The target is a DUF5085 domain-containing protein from Schleiferilactobacillus perolens.

Target sequence: MKEMISMAPTIQEQPLYMQYLISTQHTASPDEWATGLNELQEVIVDKEFYQVAPVVVKMARLSDDRFQFIYYVPISLPLTGNSQFSEQFHYVDKLAVDHALVLRQANNTASYRDAIKILEEYANQNGYTLSGDYYMVVTEIYDTYVLDIFAKLESGWHA

Starting minibinder sequence: MAEEKDFIRIGKGVLIPKGSDVELYKKRMEELLEALRKDEKSAKDKFLELAQEPDSFYLPELMVYVQNEVKKEKEQ

In silico complex, binder last:
């Protein structure tokens, strides 16, 4: 039985900022979100990149059973030259989100989709306008993921 | 716009917003490092404990930093 203590999720307004990223993209079902993590680990090893911050997954719903996932891994040094060094992978100078509502999912049974629903309800109740862009900061530790879900705010609509 | 100037750097690559409690983040970094040097399960337990505290927004970045430092120690 999981912990019986009620812990209300804490939603905060935060920016997201990371530099020097390798990105790749997949379209997949919502439950297959973790598939692209393996590809990033492989390219880091193959190209001897040095990861300095967590992977970020940008998410957009295409339909009920199809999401677009863009995976970003921050590396230690910028790549100069061709920003697309293969058909699969691109270099991106920075990832910046000015304002987002953020919810942490650290429960083994929690899903990023539940977090998105919670964030949407919170935004409606508190007068925030969401842009529809979502970002997930992924911490892989031991046998699980801890996910921070960022719901980007529309510029000029919150407050 | 979120820009590099809106953040401060802690350690070799962890960026946290200006005005953050730098001493608290340094303390948490040491706690994670101590736990990971023991084993990965201890690091998970410590991470989850810290993740429930206020002002834990950039804890994932600390975890990557700590994982990198322990990896370097083992390659010596």
């Amino acid at each position: 039985m999981k912990e019986m203590i009620s812990m209300a999720p804490t939603i905060q307004e935060q920016p997201l900022y990371m530099q020097y990223l390798i990105s790749t993209q997949h379209t997949a079902s919502p439950d297959e979100w973790a598939t692209g993590l393996n590809e990033l680990q492989e390219v880091i090893v193959d190209k001897e990149f040095y990861q300095v911050a967590p992977v970020v997954v940008k998410m957009a719903r295409l339909s009920d059973d199809r999401f677009q996932f863009i995976y970003y891994v921050p590396i230690s040094l910028p790549l100069t030259g061709n920003s697309q060094f293969s058909e699969q992978f691109h270099y991106v100078d920075k990832l910046a989100v000015d304002h987002a509502l953020v919810l942490r999912q650290a429960n083994n049974t929690a899903s990023y989709r539940d977090a998105i629903k919670i964030l949407e309800e919170y935004a409606n109740q508190n007068g925030y306008t969401l842009s529809g862009d979502y970002y997930m900061v992924v911490t892989e530790i031991y046998d699980t993921y801890v996910l921070d879900i960022f719901a980007k705010l529309e510029s000029g609509w919150h407050a | 716009m979120a820009e590099e100037k809106d953040f401060i750097r802690i350690g070799k690559g962890v960026l946290i917003p200006k005005g953050s409690d730098v001493e608290l983040y340094k303390k948490r970094m040491e706690e994670l490092l101590e736990a990971l040097r023991k084993d990965e399960k201890s690091a998970k337990d410590k991470f989850l404990e810290l993740a429930q505290e206020p002002d834990s927004f950039y804890l994932p970045e600390l975890m990557v930093y700590v994982q990198n430092e322990v990896k370097k120690e083992k390659e010596q």

Every structure and outcome here is a computed prediction, not a laboratory measurement.

What happens when the starting binder takes M1->E/F47->W/Q52->V/Y58->V?

Predicted affinity falls sharply, and the starting design stays. E1 keeps a backbone hydrogen bond to target D98 but brings two negative charges together. W47, in the binder's second helix, trades target T139 for R104. V52 still meets target M7, while V58 loses a faint contact with target P15. Charge repulsion and the bulkier ring are both plausible causes, but neither is isolated.

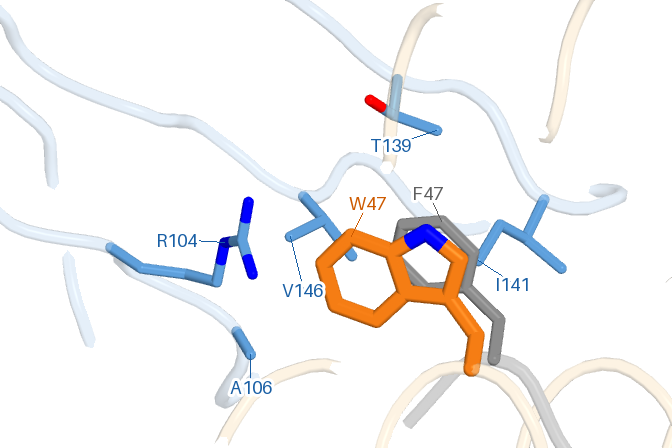
F47->W near target R104, T139, I141 and V146, with the old side chain gray, the new one orange and target residues blue. Throughout, dashed lines are the polar contacts of just the one model drawn; the text counts only contacts that most of the models share.

What does the loop substitution Y58->R do alone?

It is predicted to be beneficial and becomes the running best. The tyrosine only grazes target P15, whereas arginine hydrogen bonds to that residue's backbone. Its long, flexible side chain probably brings a donor within reach of the carbonyl oxygen.

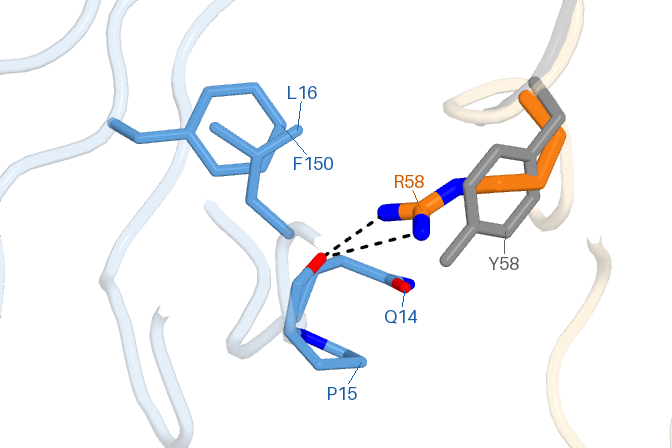
Y58->R beside target Q14, P15, L16 and F150.

How does the running best respond to L15->M/P17->E/F47->L/P54->A?

It is predicted to bind far worse, and the step is dropped. Beforehand, binder L15 rests on target Y17, P17 brushes target P15, F47 covers target T139, I141 and V146, and the P54 backbone bonds to target Q12. The variant cannot be placed reliably, so there are no new contacts to explain the loss.

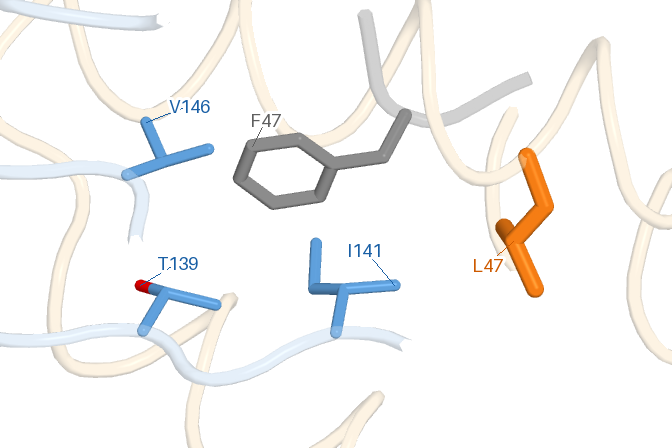
F47->L laid onto the earlier pose, near target T139, I141 and V146.

What about L36->Y/P54->Y/S56->Q/F57->S?

The set is predicted to be strongly deleterious and is not kept. Binder S57 gives up the ring's contacts with target Q12, Q14, V102, R104 and D148. Q56 bonds to target Q14 instead of R104, and Y54 loses the backbone bond to target Q12. Y36 gains contact with target I141 and Y142, but the binder shifts and its E4, F7 and K12 each lose a contact. Stripping the loop of its ring may contribute, though the substitutions cannot be separated.

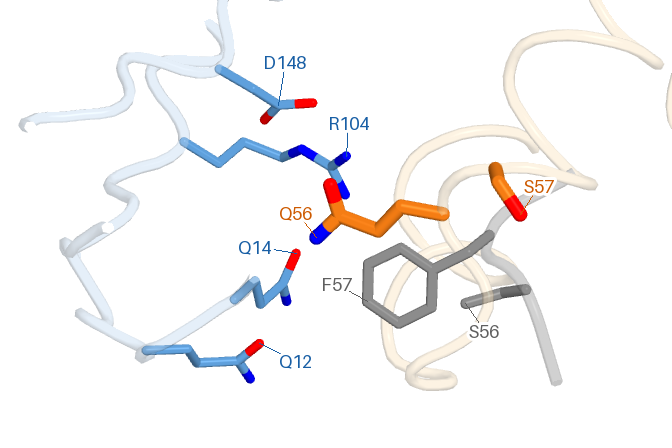
F57->S and S56->Q near target Q12, Q14, R104 and D148, with the old binder laid onto the new pose.

What follows from K12->L?

Predicted affinity falls steeply, so lysine stays. In the running best, this binder loop residue lies against target V52. Leucine might seem a natural partner for valine, yet the variant has no dependable docked position. That one contact does not explain so large a loss.

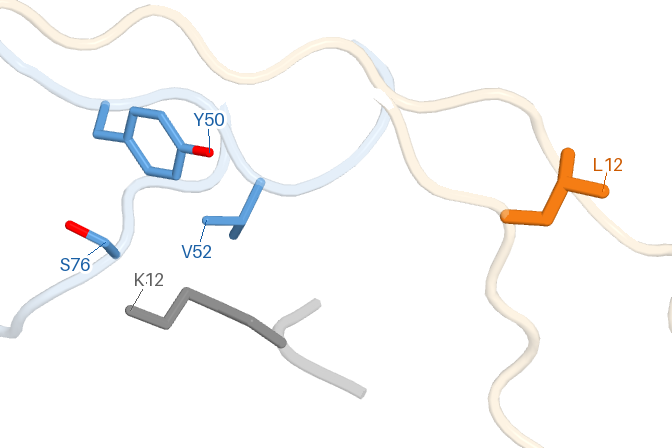
K12->L laid onto the earlier pose, near target Y50, V52 and S76.

How does E61->Q, in the binder's third helix, fare?

It is predicted to be neutral and is not adopted. Glutamine keeps the contact with target M18 and adds target P54, while binder R58 gains a hydrogen bond to target Q14. Removing a charge beside these nonpolar residues brings no clear benefit by itself.

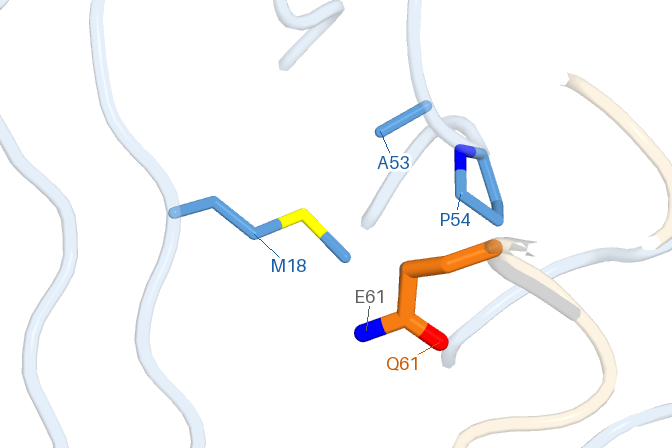
E61->Q beside target M18, A53 and P54.

What comes of enlarging the binder's loop ring with F57->W?

Predicted affinity holds about level, leaving the running best unchanged. Tryptophan retains the phenylalanine's partners, reaches target L103 and hydrogen bonds to target Q12. Binder R58 again bonds to target Q14. The site seems to have room for the larger ring without rewarding it.

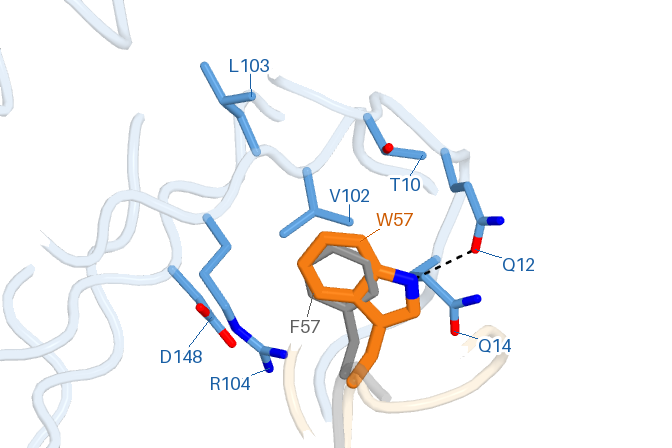
F57->W among target Q12, Q14, V102, L103, R104 and D148.

And what of E61->F?

It is predicted to be tolerated, with no clear gain, and is set aside. The ring lies against target M18, A53 and P54, and the bond from binder R58 to target Q14 appears here too. Acid, amide and aromatic side chains all fare similarly, suggesting a permissive position.

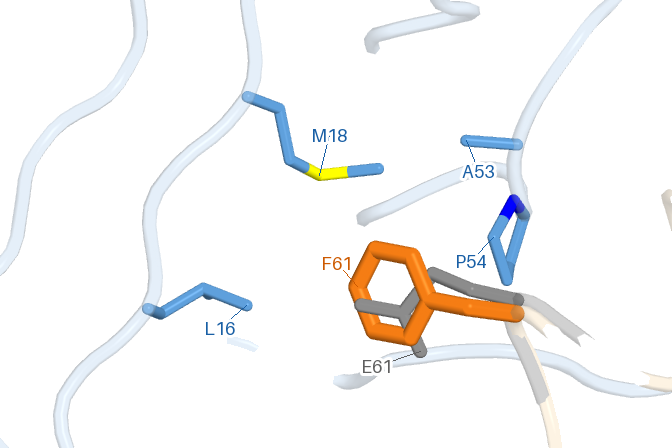
E61->F beside target L16, M18, A53 and P54.

What does the combination A2->V/F57->W/E61->Q/Q67->K do?

Predicted affinity rises, and all four join R58 in the running best. Binder V2 keeps its backbone bond to target D98 and adds packing against target A96 and D98. K67 bonds to the backbone of target E140, as the glutamine does. Binder W57, Q61 and R58 repeat the added contacts seen earlier. Since F57->W and E61->Q are each neutral alone, the gain may come from V2, K67 or the combination.

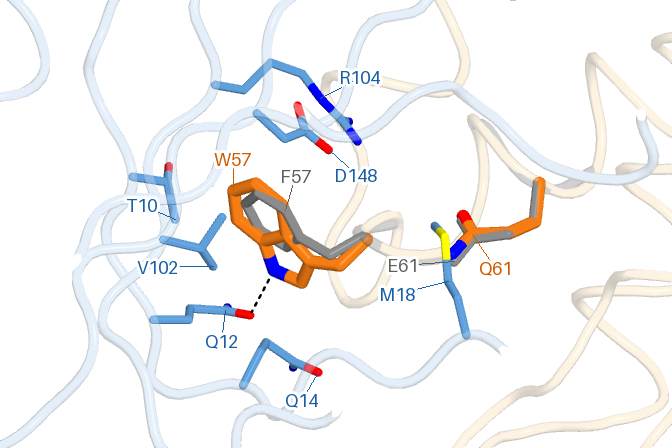
F57->W and E61->Q with target Q12, Q14, M18, V102, R104 and D148.

Where does V2->K/E40->I/K41->W/V64->T lead?

This variant is predicted to bind worse and is dropped. K2 lets go of target A96 and D98, and nearby binder E4 loses target Y17 and Q19. The more polar T64 keeps target V52 and A53 but loses P54, while I40 and W41 still meet target Y142. New contacts from binder K12, L15 and K44 apparently do not make up the difference.

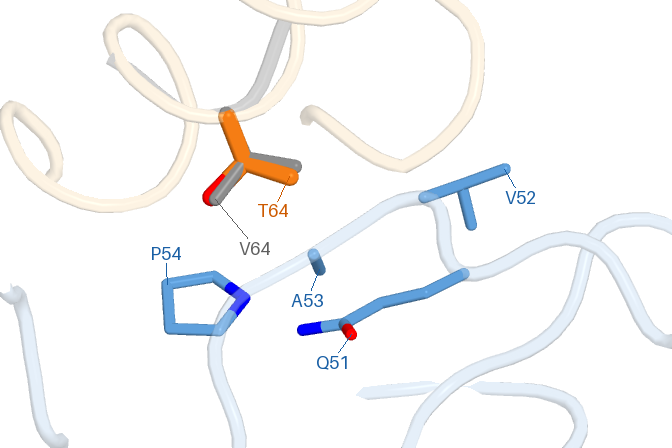
V64->T beside target Q51, V52, A53 and P54.

What is the effect of L48->Y in the binder's second helix?

It is predicted to be neutral, so leucine remains. Leucine only skims target A106 and V146, whereas tyrosine hydrogen bonds to the backbone of the first and settles against the second. Binder M1 gains contact with target D98, but binder K44 loses target T144, which may offset the additions.

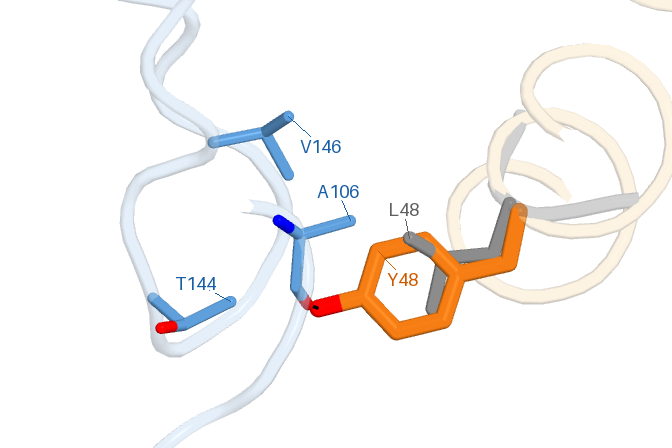
L48->Y near target A106, T144 and V146.

How does the neighboring substitution F47->Q turn out?

It is predicted to be damaging and is not kept. Glutamine holds on to target I141 but loses T139 and V146. Binder K41 and K44 also shed contacts, although binder L48 and D55 gain others. A flexible polar side chain probably covers this largely nonpolar patch less well than the phenyl ring.

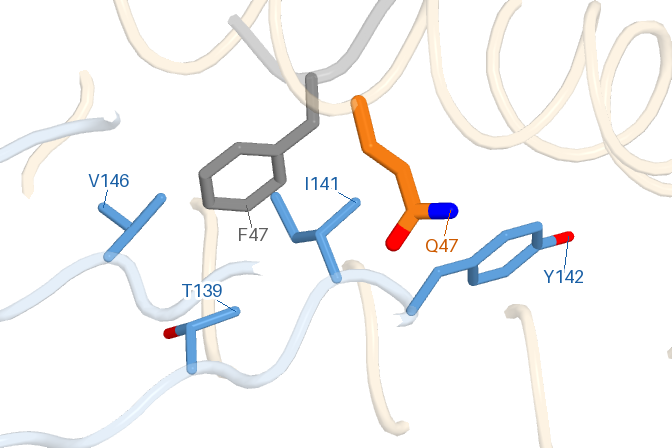
F47->Q near target T139, I141, Y142 and V146.

What happens when E4->D shortens an acidic side chain near the binder's N terminus?

Predicted affinity falls, and glutamate stays. E4 lies against target Y17, makes a backbone hydrogen bond with it and also bonds to target Q19. D4 exchanges all this for a salt bridge with target K94. Binder V2 loses its contacts, while binder D6 meets target Y17 and K94 but nears the like charge of target D98. Side-chain reach seems to matter here, since the charge is unchanged.

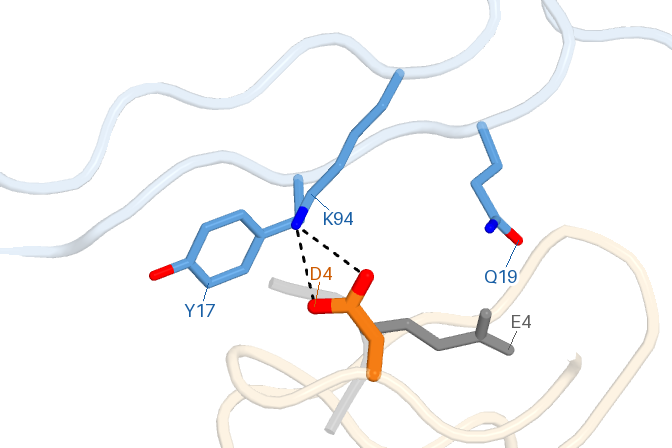
E4->D with target Y17, Q19 and K94.

What results from M1->Q/G13->A/L15->I/L48->K?

The step is predicted to be deleterious and is discarded. Binder I15 barely reaches target Y17, against which leucine packs. A13 meets target V52 as binder K12 loses it, K48 bonds to the backbone of target A106, and Q1 remains marginal. Disturbed packing at binder positions 12 and 15 is a possible cause, though no substitution is isolated.

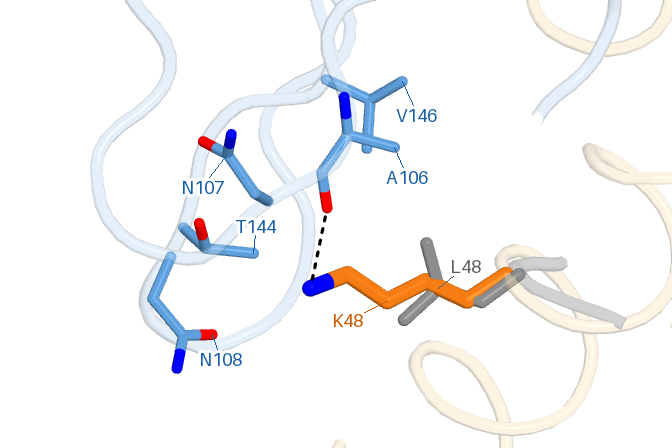
L48->K near target A106, N107, N108, T144 and V146.

What does trimming a side chain with K44->A do?

Predicted affinity is essentially unchanged, and the running best keeps lysine. Alanine still touches target I141 but gives up target Y142, T144 and the salt bridge to D143, while binder L48 picks up target I141. The salt bridge appears dispensable, perhaps because water competes well for both charges.

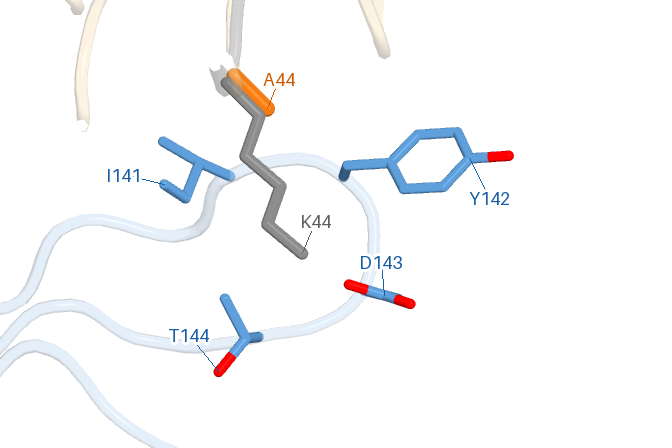
K44->A beside target I141, Y142, D143 and T144.

How does E4->R/E40->T/K44->R/L59->F compare with the running best?

It is predicted to bind far worse and is rejected. The step reverses the charge facing target Y17 and Q19, changes two residues that lean on target Y142, and enlarges one that grazes target R104. No trustworthy arrangement of the complex emerges, so the cause is unresolved, though binder position 4 is already sensitive to a milder change.

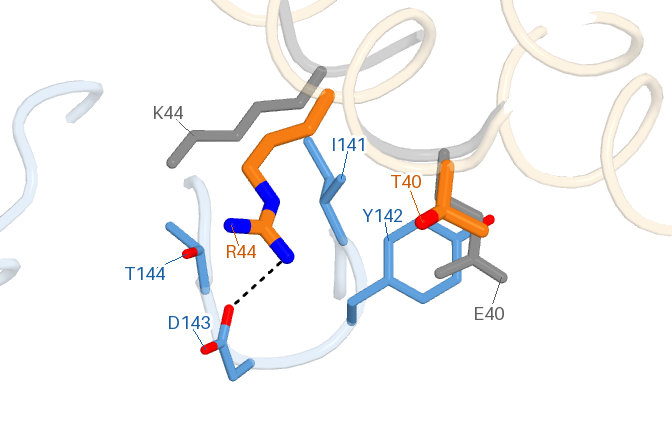
K44->R and E40->T near target I141, Y142, D143 and T144.

What does adding a hydroxyl through F47->Y change?

The substitution is predicted to be tolerated but no better, so phenylalanine stays. Tyrosine covers the same target residues, T139, I141 and V146. Set beside the glutamine result, this suggests that the ring supplies the useful packing.

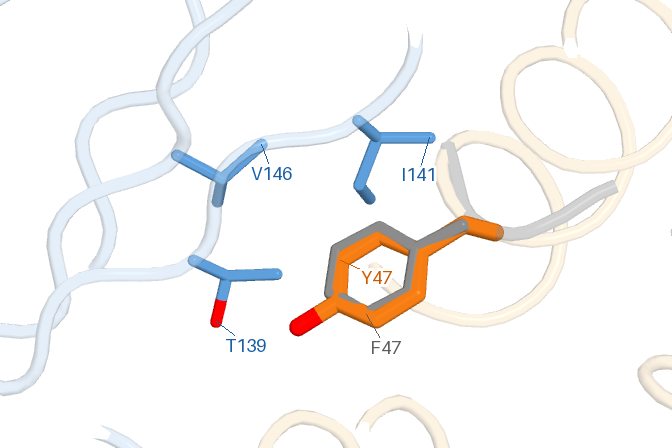
F47->Y against target T139, I141 and V146.

Which design is best overall?

It carries A2->V/F57->W/Y58->R/E61->Q/Q67->K, has a confidently modelled interface and is predicted to bind far better than the start.

Final sequence: MVEEKDFIRIGKGVLIPKGSDVELYKKRMEELLEALRKDEKSAKDKFLELAQEPDSWRLPQLMVYVKNEVKKEKEQ

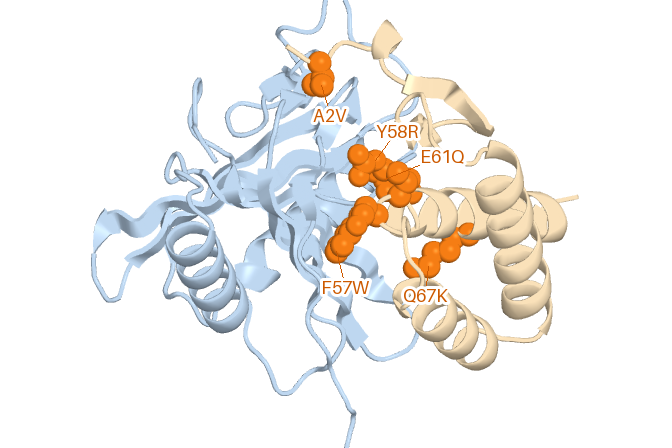
The final complex, with the target pale blue, the binder pale orange and side chains that differ from the start as orange spheres.

What does this target want from a binder?

The predictions favor phenylalanine or tyrosine at binder position 47, over target T139, I141 and V146, and phenylalanine or tryptophan at 57, against target Q12, Q14, V102 and R104. Arginine at 58, bonding to the backbone of target P15, is the only substitution predicted to be advantageous alone. They also favor keeping glutamate at 4, beside target Y17 and Q19, and lysine at 12, beside target V52. Nonpolar binder V2, L15 and V64 and the hydrogen-bonding S56 and K67 belong to the favored interface, but are varied only in groups.

Binder positions 44, 48 and 61 have more latitude, and extra contacts at 48 or 61 do not by themselves raise predicted affinity. The predictions argue against glutamine at 47, aspartate at 4 and leucine at 12, and, less directly, against removing the ring at 57 or placing an acid next to target D98.